Mutating a minibinder against a Bifidobacterium imperatoris tail fiber protein

The target is a tail fiber protein from Bifidobacterium imperatoris, or possibly one domain of it. Its site consists mostly of beta strands, bordered by loops and a helix.

Target sequence: MGARPHTLRDSLTQSSVSFTGPYAMNVRLMRIGRIVIAVGQPSPSSSYVTGELKATEKIPEGYRPAINGAILFVSNNGGAVGSWYIDSDGSITIRGKADKGYFQTCTGSWLTA

Starting binder, 70 residues: ERERLTEEDREDVIEFVRRFRDDEQNRQILIALLQILAKVEGNDDFLRLAEAAPRMSRDELVRRMLRLLQ

The binder meets the site with its N-terminal loop and first two helices. Each step mutates the best design so far and is compared with it. All structures and changes in binding here come from computation, not measurement.

Step 1. The binder takes asparagine in place of Glu3, a loop residue that only grazes target Leu111. The prediction: essentially no change in binding. Asn3 rests against Leu111, while binder Asp12 loses target Leu8. These peripheral contacts seem to count for little, and the mutation is not kept.

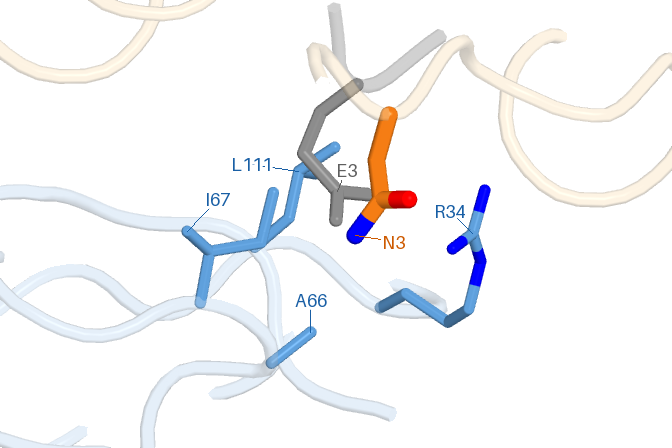
Asparagine in place of binder Glu3 near target Arg34, Ile67 and Leu111, with the old side chain gray, the new one orange and target residues blue. The close-ups each come from a single predicted structure, whose polar contacts are dashed; the text counts only contacts that most of the models share.

Step 2. The binder takes arginine in place of Leu5 and alanine in place of Leu37. Leu5, in the loop, lies against target Ile35, which Leu37 of helix 2 just brushes. With this pair, predicted affinity falls sharply. The variant has no reliable placement on the target. Arginine plausibly suits neither greasy Ile35 nor the positive target Arg34 beside it, though the alanine may share the blame. Both are dropped.

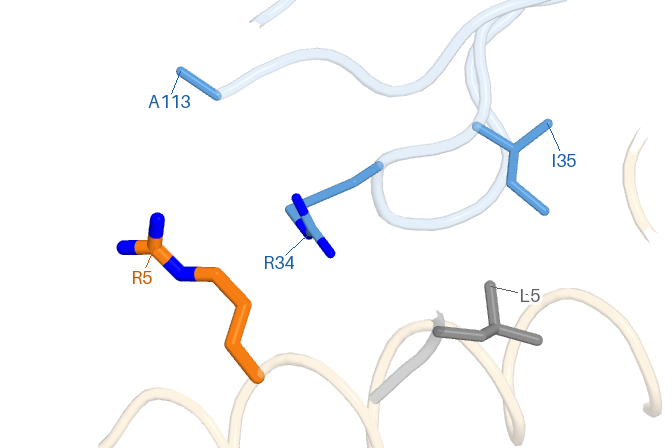
Arginine in place of binder Leu5, overlaid on the earlier pose, near target Arg34 and Ile35.

Step 3. The binder takes glutamine in place of Phe16 and glutamate in place of Gln35. Phe16, in helix 1, covers target Met30 and Ile32, while Gln35, in helix 2, has no lasting contact. The pair is predicted to hinder binding severely. No dependable complex emerges. Losing an aromatic ring over nonpolar residues is the likelier cause, although it is not tested alone. Neither mutation is kept.

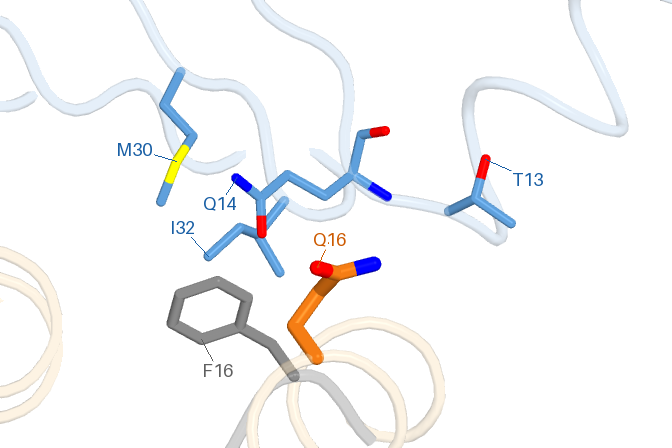
Glutamine in place of binder Phe16, near target Gln14, Met30 and Ile32.

Step 4. The binder takes tyrosine in place of Phe16, which covers target Met30 and Ile32, and phenylalanine in place of Leu33, which sits in helix 2 against target Ile32, Ile35 and Ile37. Predicted binding verdict: worsened. Both rings keep the old partners and Tyr16 adds target Leu12, but binder Asp9 loses its hydrogen bond to the backbone of target Arg34. Extra bulk may seat the helices less well, with either ring possibly responsible. Both are discarded.

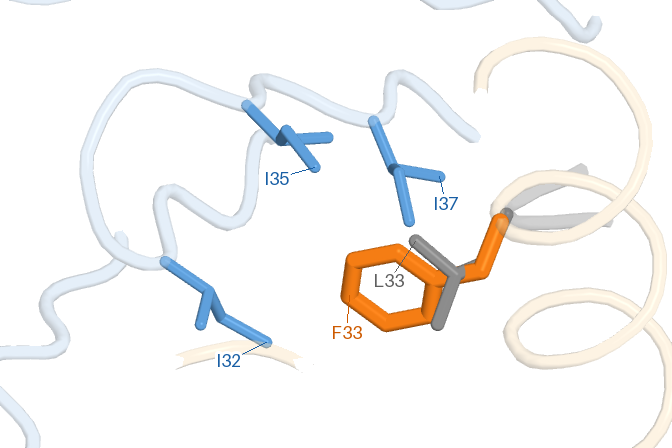
Phenylalanine in place of binder Leu33, near target Ile32, Ile35 and Ile37.

Step 5. The binder takes isoleucine in place of Asp12, a helix 1 residue touching target Leu8, Leu12 and Gly33. The expected result: much the same binding. The binder shifts, with Ile12 meeting target Thr13, Ile32 and Gly33. Binder Phe16 gains target Gln14, while binder Leu33 loses Ile32. The new packing appears merely to replace the old, and Asp12 stays.

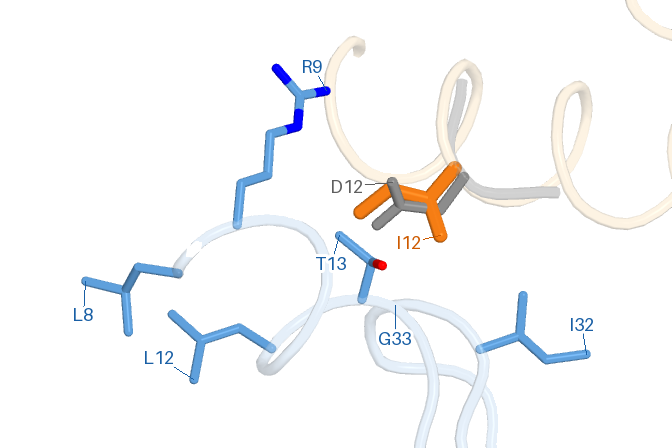
Isoleucine in place of binder Asp12, near target Leu8, Leu12, Thr13, Ile32 and Gly33.

Step 6. The binder takes phenylalanine in place of Ile29, a helix 2 residue nestled among target Met30, Ile37 and Val39. With this mutation, affinity is expected to decrease. Phe29 keeps those partners and reaches target Arg28, but the binder moves, and its Asp12 forms a salt bridge with target Arg9. The ring probably needs more room than this spot offers, a cost the added contacts do not repay. Ile29 stays.

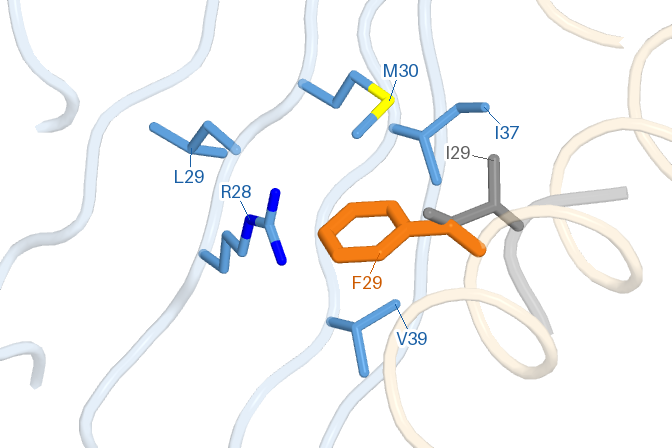
Phenylalanine in place of binder Ile29, near target Arg28, Met30, Ile37 and Val39.

Step 7. The binder takes histidine in place of Arg19 and alanine in place of Leu37. Arg19, in helix 1, lies against the like-charged target Arg9, and Leu37 skims target Ile35. The pair is predicted to hinder binding. Neither new residue holds a target contact. Any relief from charge repulsion is apparently outweighed, perhaps because Leu37 supports the binder's own packing. Both are dropped.

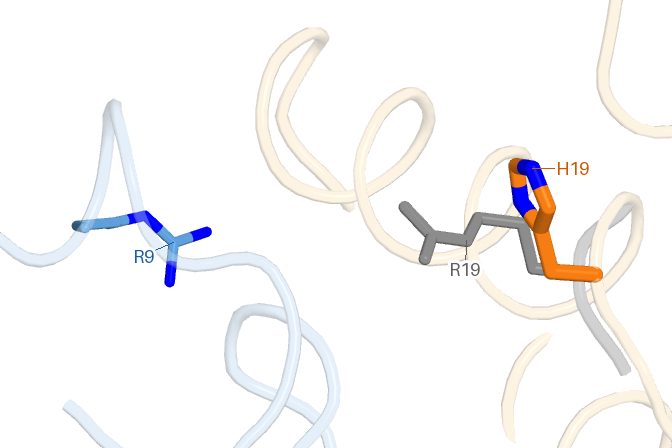
Histidine in place of binder Arg19, near target Arg9.

Step 8. The binder takes aspartate in place of Leu33, which rests on target Ile32, Ile35 and Ile37. Computed binding verdict: greatly worsened. The variant finds no trustworthy position on the target. A carboxylate among isoleucines would give up water without gaining a polar partner, which likely explains the loss. Leu33 stays.

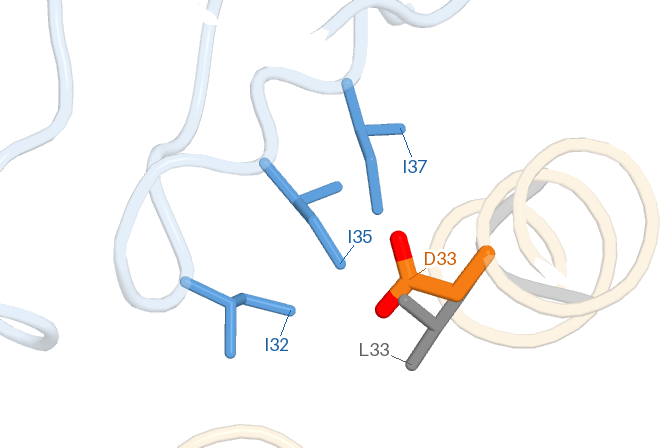
Aspartate in place of binder Leu33, overlaid on the earlier pose, near target Ile32, Ile35 and Ile37.

Step 9. The binder takes asparagine in place of Ile36, a helix 2 residue set against target Ile35, Ser109 and Trp110. The prediction: a much worse binder. The complex cannot be placed with confidence. A small amide presumably makes a poor cover for this largely nonpolar surface, even without a charge. Ile36 stays.

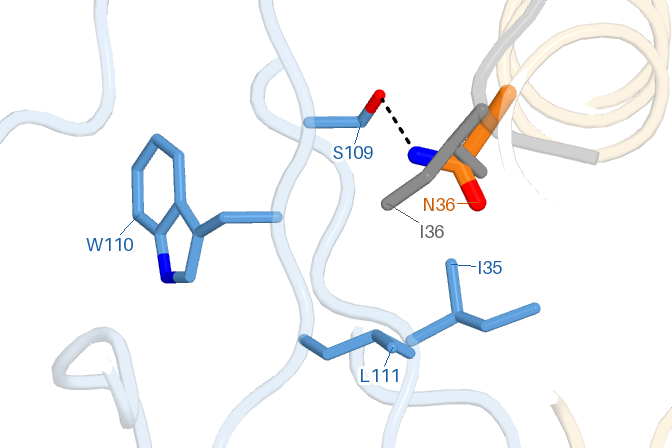
Asparagine in place of binder Ile36, near target Ile35, Ser109, Trp110 and Leu111.

Step 10. The binder takes proline in place of Arg2, a loop residue with no lasting contact, and arginine in place of Gln28, which grazes target Val39 from helix 2. With this pair, affinity is expected to increase. In a shifted pose, Pro2 touches target Ile67 and its backbone hydrogen-bonds to target Arg34. Binder Arg28 lies along Val39 and hydrogen-bonds to the backbone of target Gly40 and Cys106. A stiffer loop and arginine's long reach could each contribute. Both are carried forward in the new best design so far.

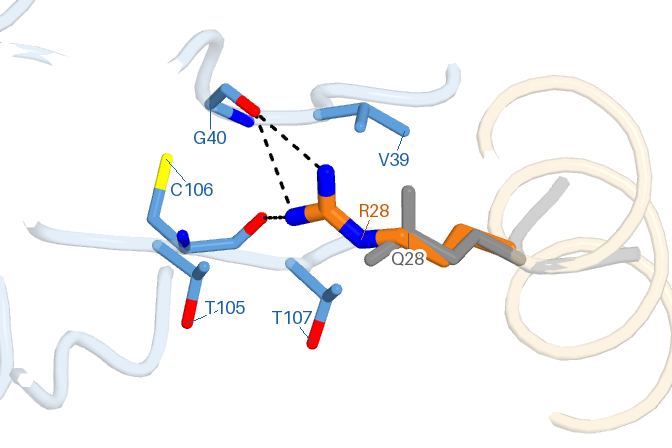
Arginine in place of binder Gln28, near target Val39, Gly40, Cys106 and Thr107.

Step 11. The binder takes threonine in place of Arg28 and asparagine in place of Ala32, both in helix 2. Arg28 contacts target Val39, Gly40 and Cys106, and the backbone of Ala32 hydrogen-bonds to target Ser109. The pair is predicted to be about binding-neutral. Thr28 retains only Val39, Asn32 meets target Ile37, and binder Pro2 loses its contacts. The lost hydrogen bonds may be dispensable, or Asn32 may compensate. Neither mutation is kept.

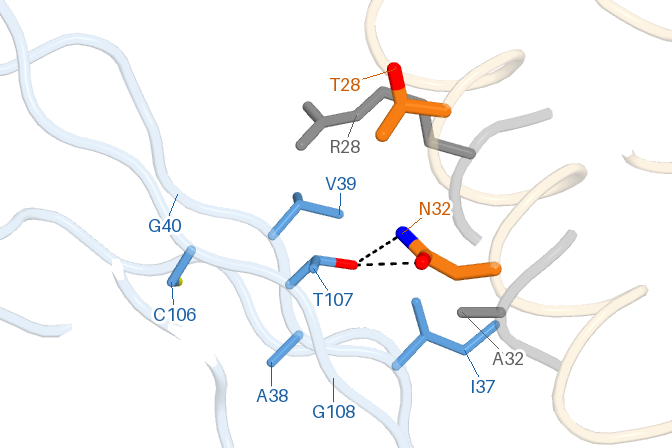
Asparagine in place of binder Ala32 and threonine in place of binder Arg28, near target Ile37, Val39, Gly40 and Cys106.

Step 12. The binder takes valine in place of Glu3, now touching target Ile67, and alanine in place of Val40, which rests on target Leu111 from helix 2. Predicted binding verdict: greatly worsened. Val3 touches Ile67 and Leu111, but Ala40 loses the target, binder Ile36 leaves target Trp110, and binder Pro2 lets go. Since position 3 tolerated asparagine, the shortened residue 40 is the stronger suspect, though losing an acid near target Arg34 could also matter. Both are discarded.

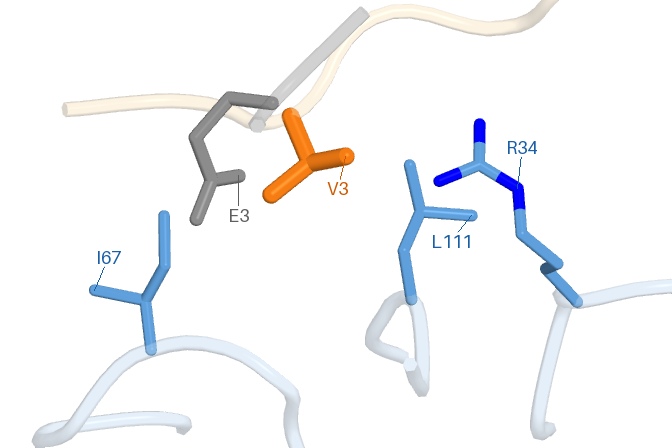
Valine in place of binder Glu3, near target Arg34, Ile67 and Leu111.

Step 13. The binder takes glutamate in place of Asp9 and aspartate in place of Gln25. Asp9, in helix 1, lies against target Arg34, forming a salt bridge and a hydrogen bond to its backbone. Gln25, in the loop between the helices, brushes target Arg28 and Val39. The prediction: a much better binder. Glu9 keeps only the salt bridge, and Asp25 just reaches target Gln41. Binder Pro2 moves to target Leu111, and the backbone of binder Glu3 takes over its bond to Arg34. These contacts hardly explain so large a gain, though better salt bridge geometry or added negative charge near target Arg28 might. Both mutations join the best design so far.

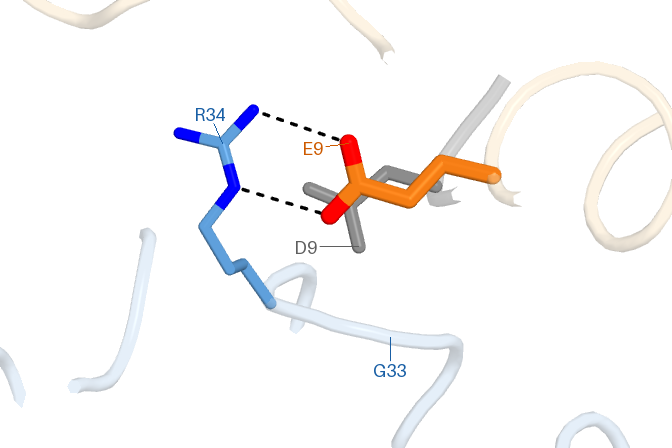
Glutamate in place of binder Asp9, near target Gly33 and Arg34.

Step 14. The binder takes histidine in place of Arg19, which now only skims target Gln14. With this mutation, affinity is expected to stay put. His19 grazes target Leu8, and binder Asp25 gains target Val39 as binder Asp12 loses target Thr13. Position 19 seems tolerant, which casts suspicion on the alanine in step 7, although the surrounding design has since changed. Arg19 stays.

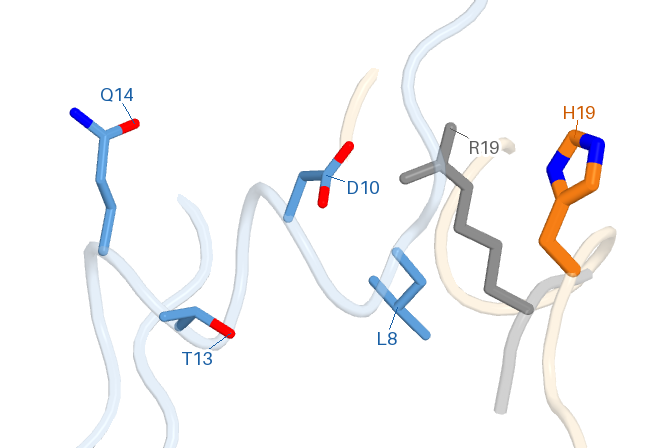
Histidine in place of binder Arg19, near target Leu8, Thr13 and Gln14.

Step 15. The binder takes tryptophan in place of Phe16, which now rests on target Ile32. The mutation is predicted to be roughly binding-neutral. Trp16 spans target Gln14, Met30 and Ile32, and binder Asp25 forms a salt bridge with target Arg28. There appears to be room for a larger ring here, but no reward for it. Phe16 stays.

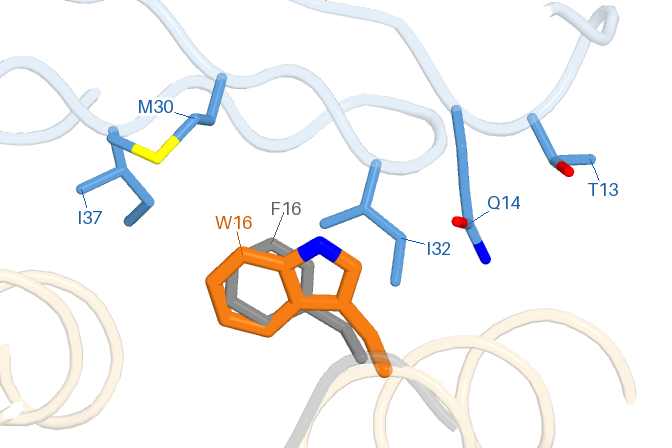
Tryptophan in place of binder Phe16, near target Gln14, Met30, Ile32 and Ile37.

Step 16. The binder takes alanine in place of Asn26, a helix 2 residue with no lasting target contact. Computed binding verdict: improved. Ala26 makes no contact either, but neighboring Asp25 gains a salt bridge with target Arg28. That bridge also appeared in step 15 without benefit, so it is an incomplete explanation. Alanine favors helices more than asparagine does and may steady the start of helix 2. It joins the best design so far.

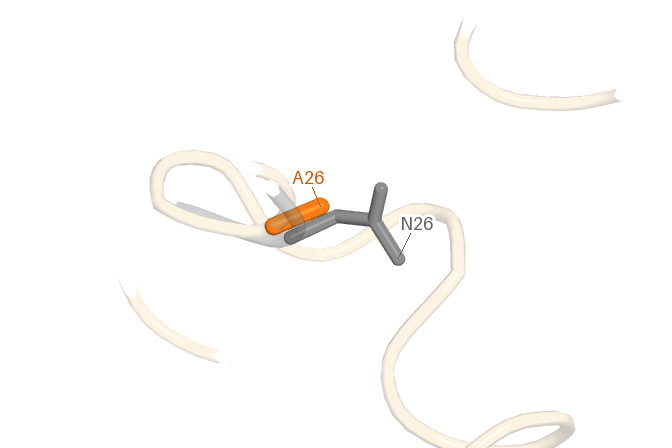
Alanine in place of binder Asn26, with no target residue close enough to be drawn.

Step 17. The binder takes tryptophan in place of Leu33, now lying on target Ile35 and Ile37. The expected result: a much worse binder. Trp33 keeps both and adds target Ile32, but along binder helix 1, Asp12, Phe16 and Arg19 lose target Thr13, Ile37 and Gln14, respectively. The large ring probably props that helix away. Together with steps 4 and 8, this suggests that position 33 must be both nonpolar and modest in size. Leu33 stays.

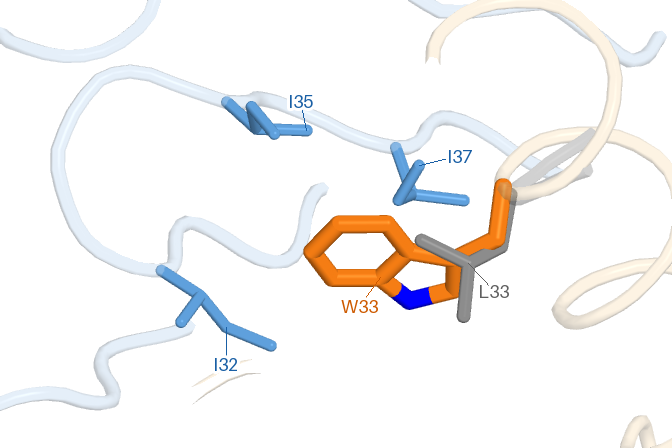
Tryptophan in place of binder Leu33, near target Ile32, Ile35 and Ile37.

Step 18. The binder takes aspartate in place of Glu9, the salt bridge partner of target Arg34, and threonine in place of Ile29, which sits among target Met30, Ile37 and Val39. With this pair, predicted affinity decreases. Asp9 only grazes target Gly33, leaving binder Glu3 to pair with Arg34, and Thr29 loses Val39. Binder Asp25 loses its bridge to target Arg28, and binder Arg28 its bond to target Cys106. Both new side chains may be too short, but their effects cannot be separated. Neither is kept.

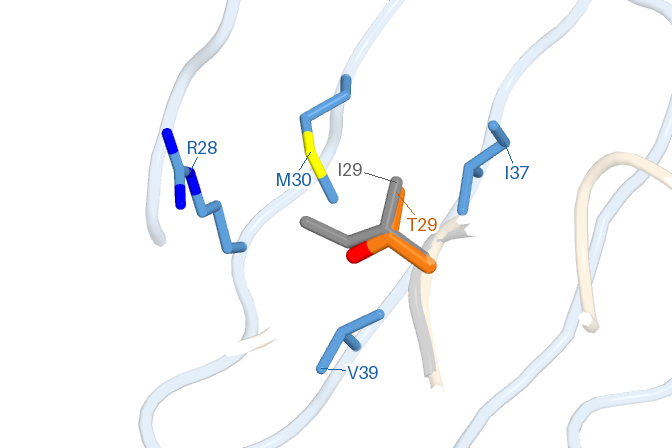
Threonine in place of binder Ile29, near target Arg28, Met30, Ile37 and Val39.

The best design overall is the one from step 16, carrying Pro2, Glu9, Asp25, Ala26 and Arg28. It has a confidently modelled interface and is predicted to bind far better than the starting design.

Final binder: EPERLTEEEREDVIEFVRRFRDDEDARRILIALLQILAKVEGNDDFLRLAEAAPRMSRDELVRRMLRLLQ

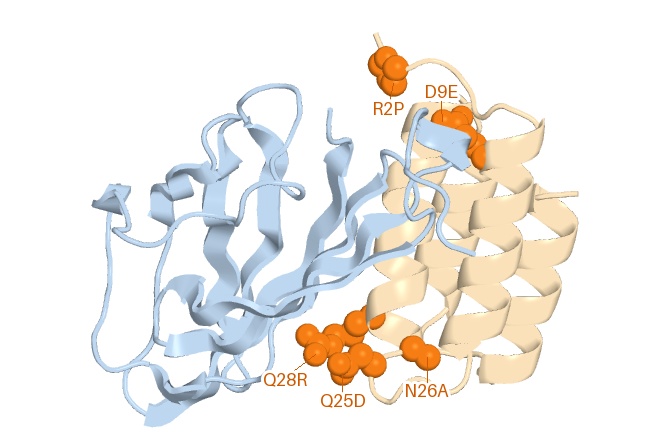
The whole final complex, with the target pale blue, the binder pale orange and the side chains that differ from the start as orange spheres.

Against this target, the predictions favor a closely fitted nonpolar center. Binder Ile29, Leu33 and Ile36 cover target Met30, Ile35, Ile37, Val39 and Trp110, and medium-sized aliphatic side chains suit them best among those tried. Binder position 16 appears to need an aromatic ring over target Met30 and Ile32, with phenylalanine and tryptophan about equal. Binder Val40, on target Leu111, is worth retaining, as are binder Leu5 and Leu37, though the evidence for these comes from paired mutations.

Around that center, the predictions favor acids facing the target's arginines: binder Glu9 at Arg34, and binder Asp23 and Asp25 at target Arg28. Binder Pro2 and Arg28 help as a pair, without either proving essential, and alanine helps at position 26 without touching the target. Binder positions 3, 12 and 19 show some tolerance. The changes to avoid are polar or charged residues in the center, aromatic rings at positions 29 and 33, and shorter side chains at the nonpolar contacts. A side chain that touches more of the target is not necessarily predicted to bind it better.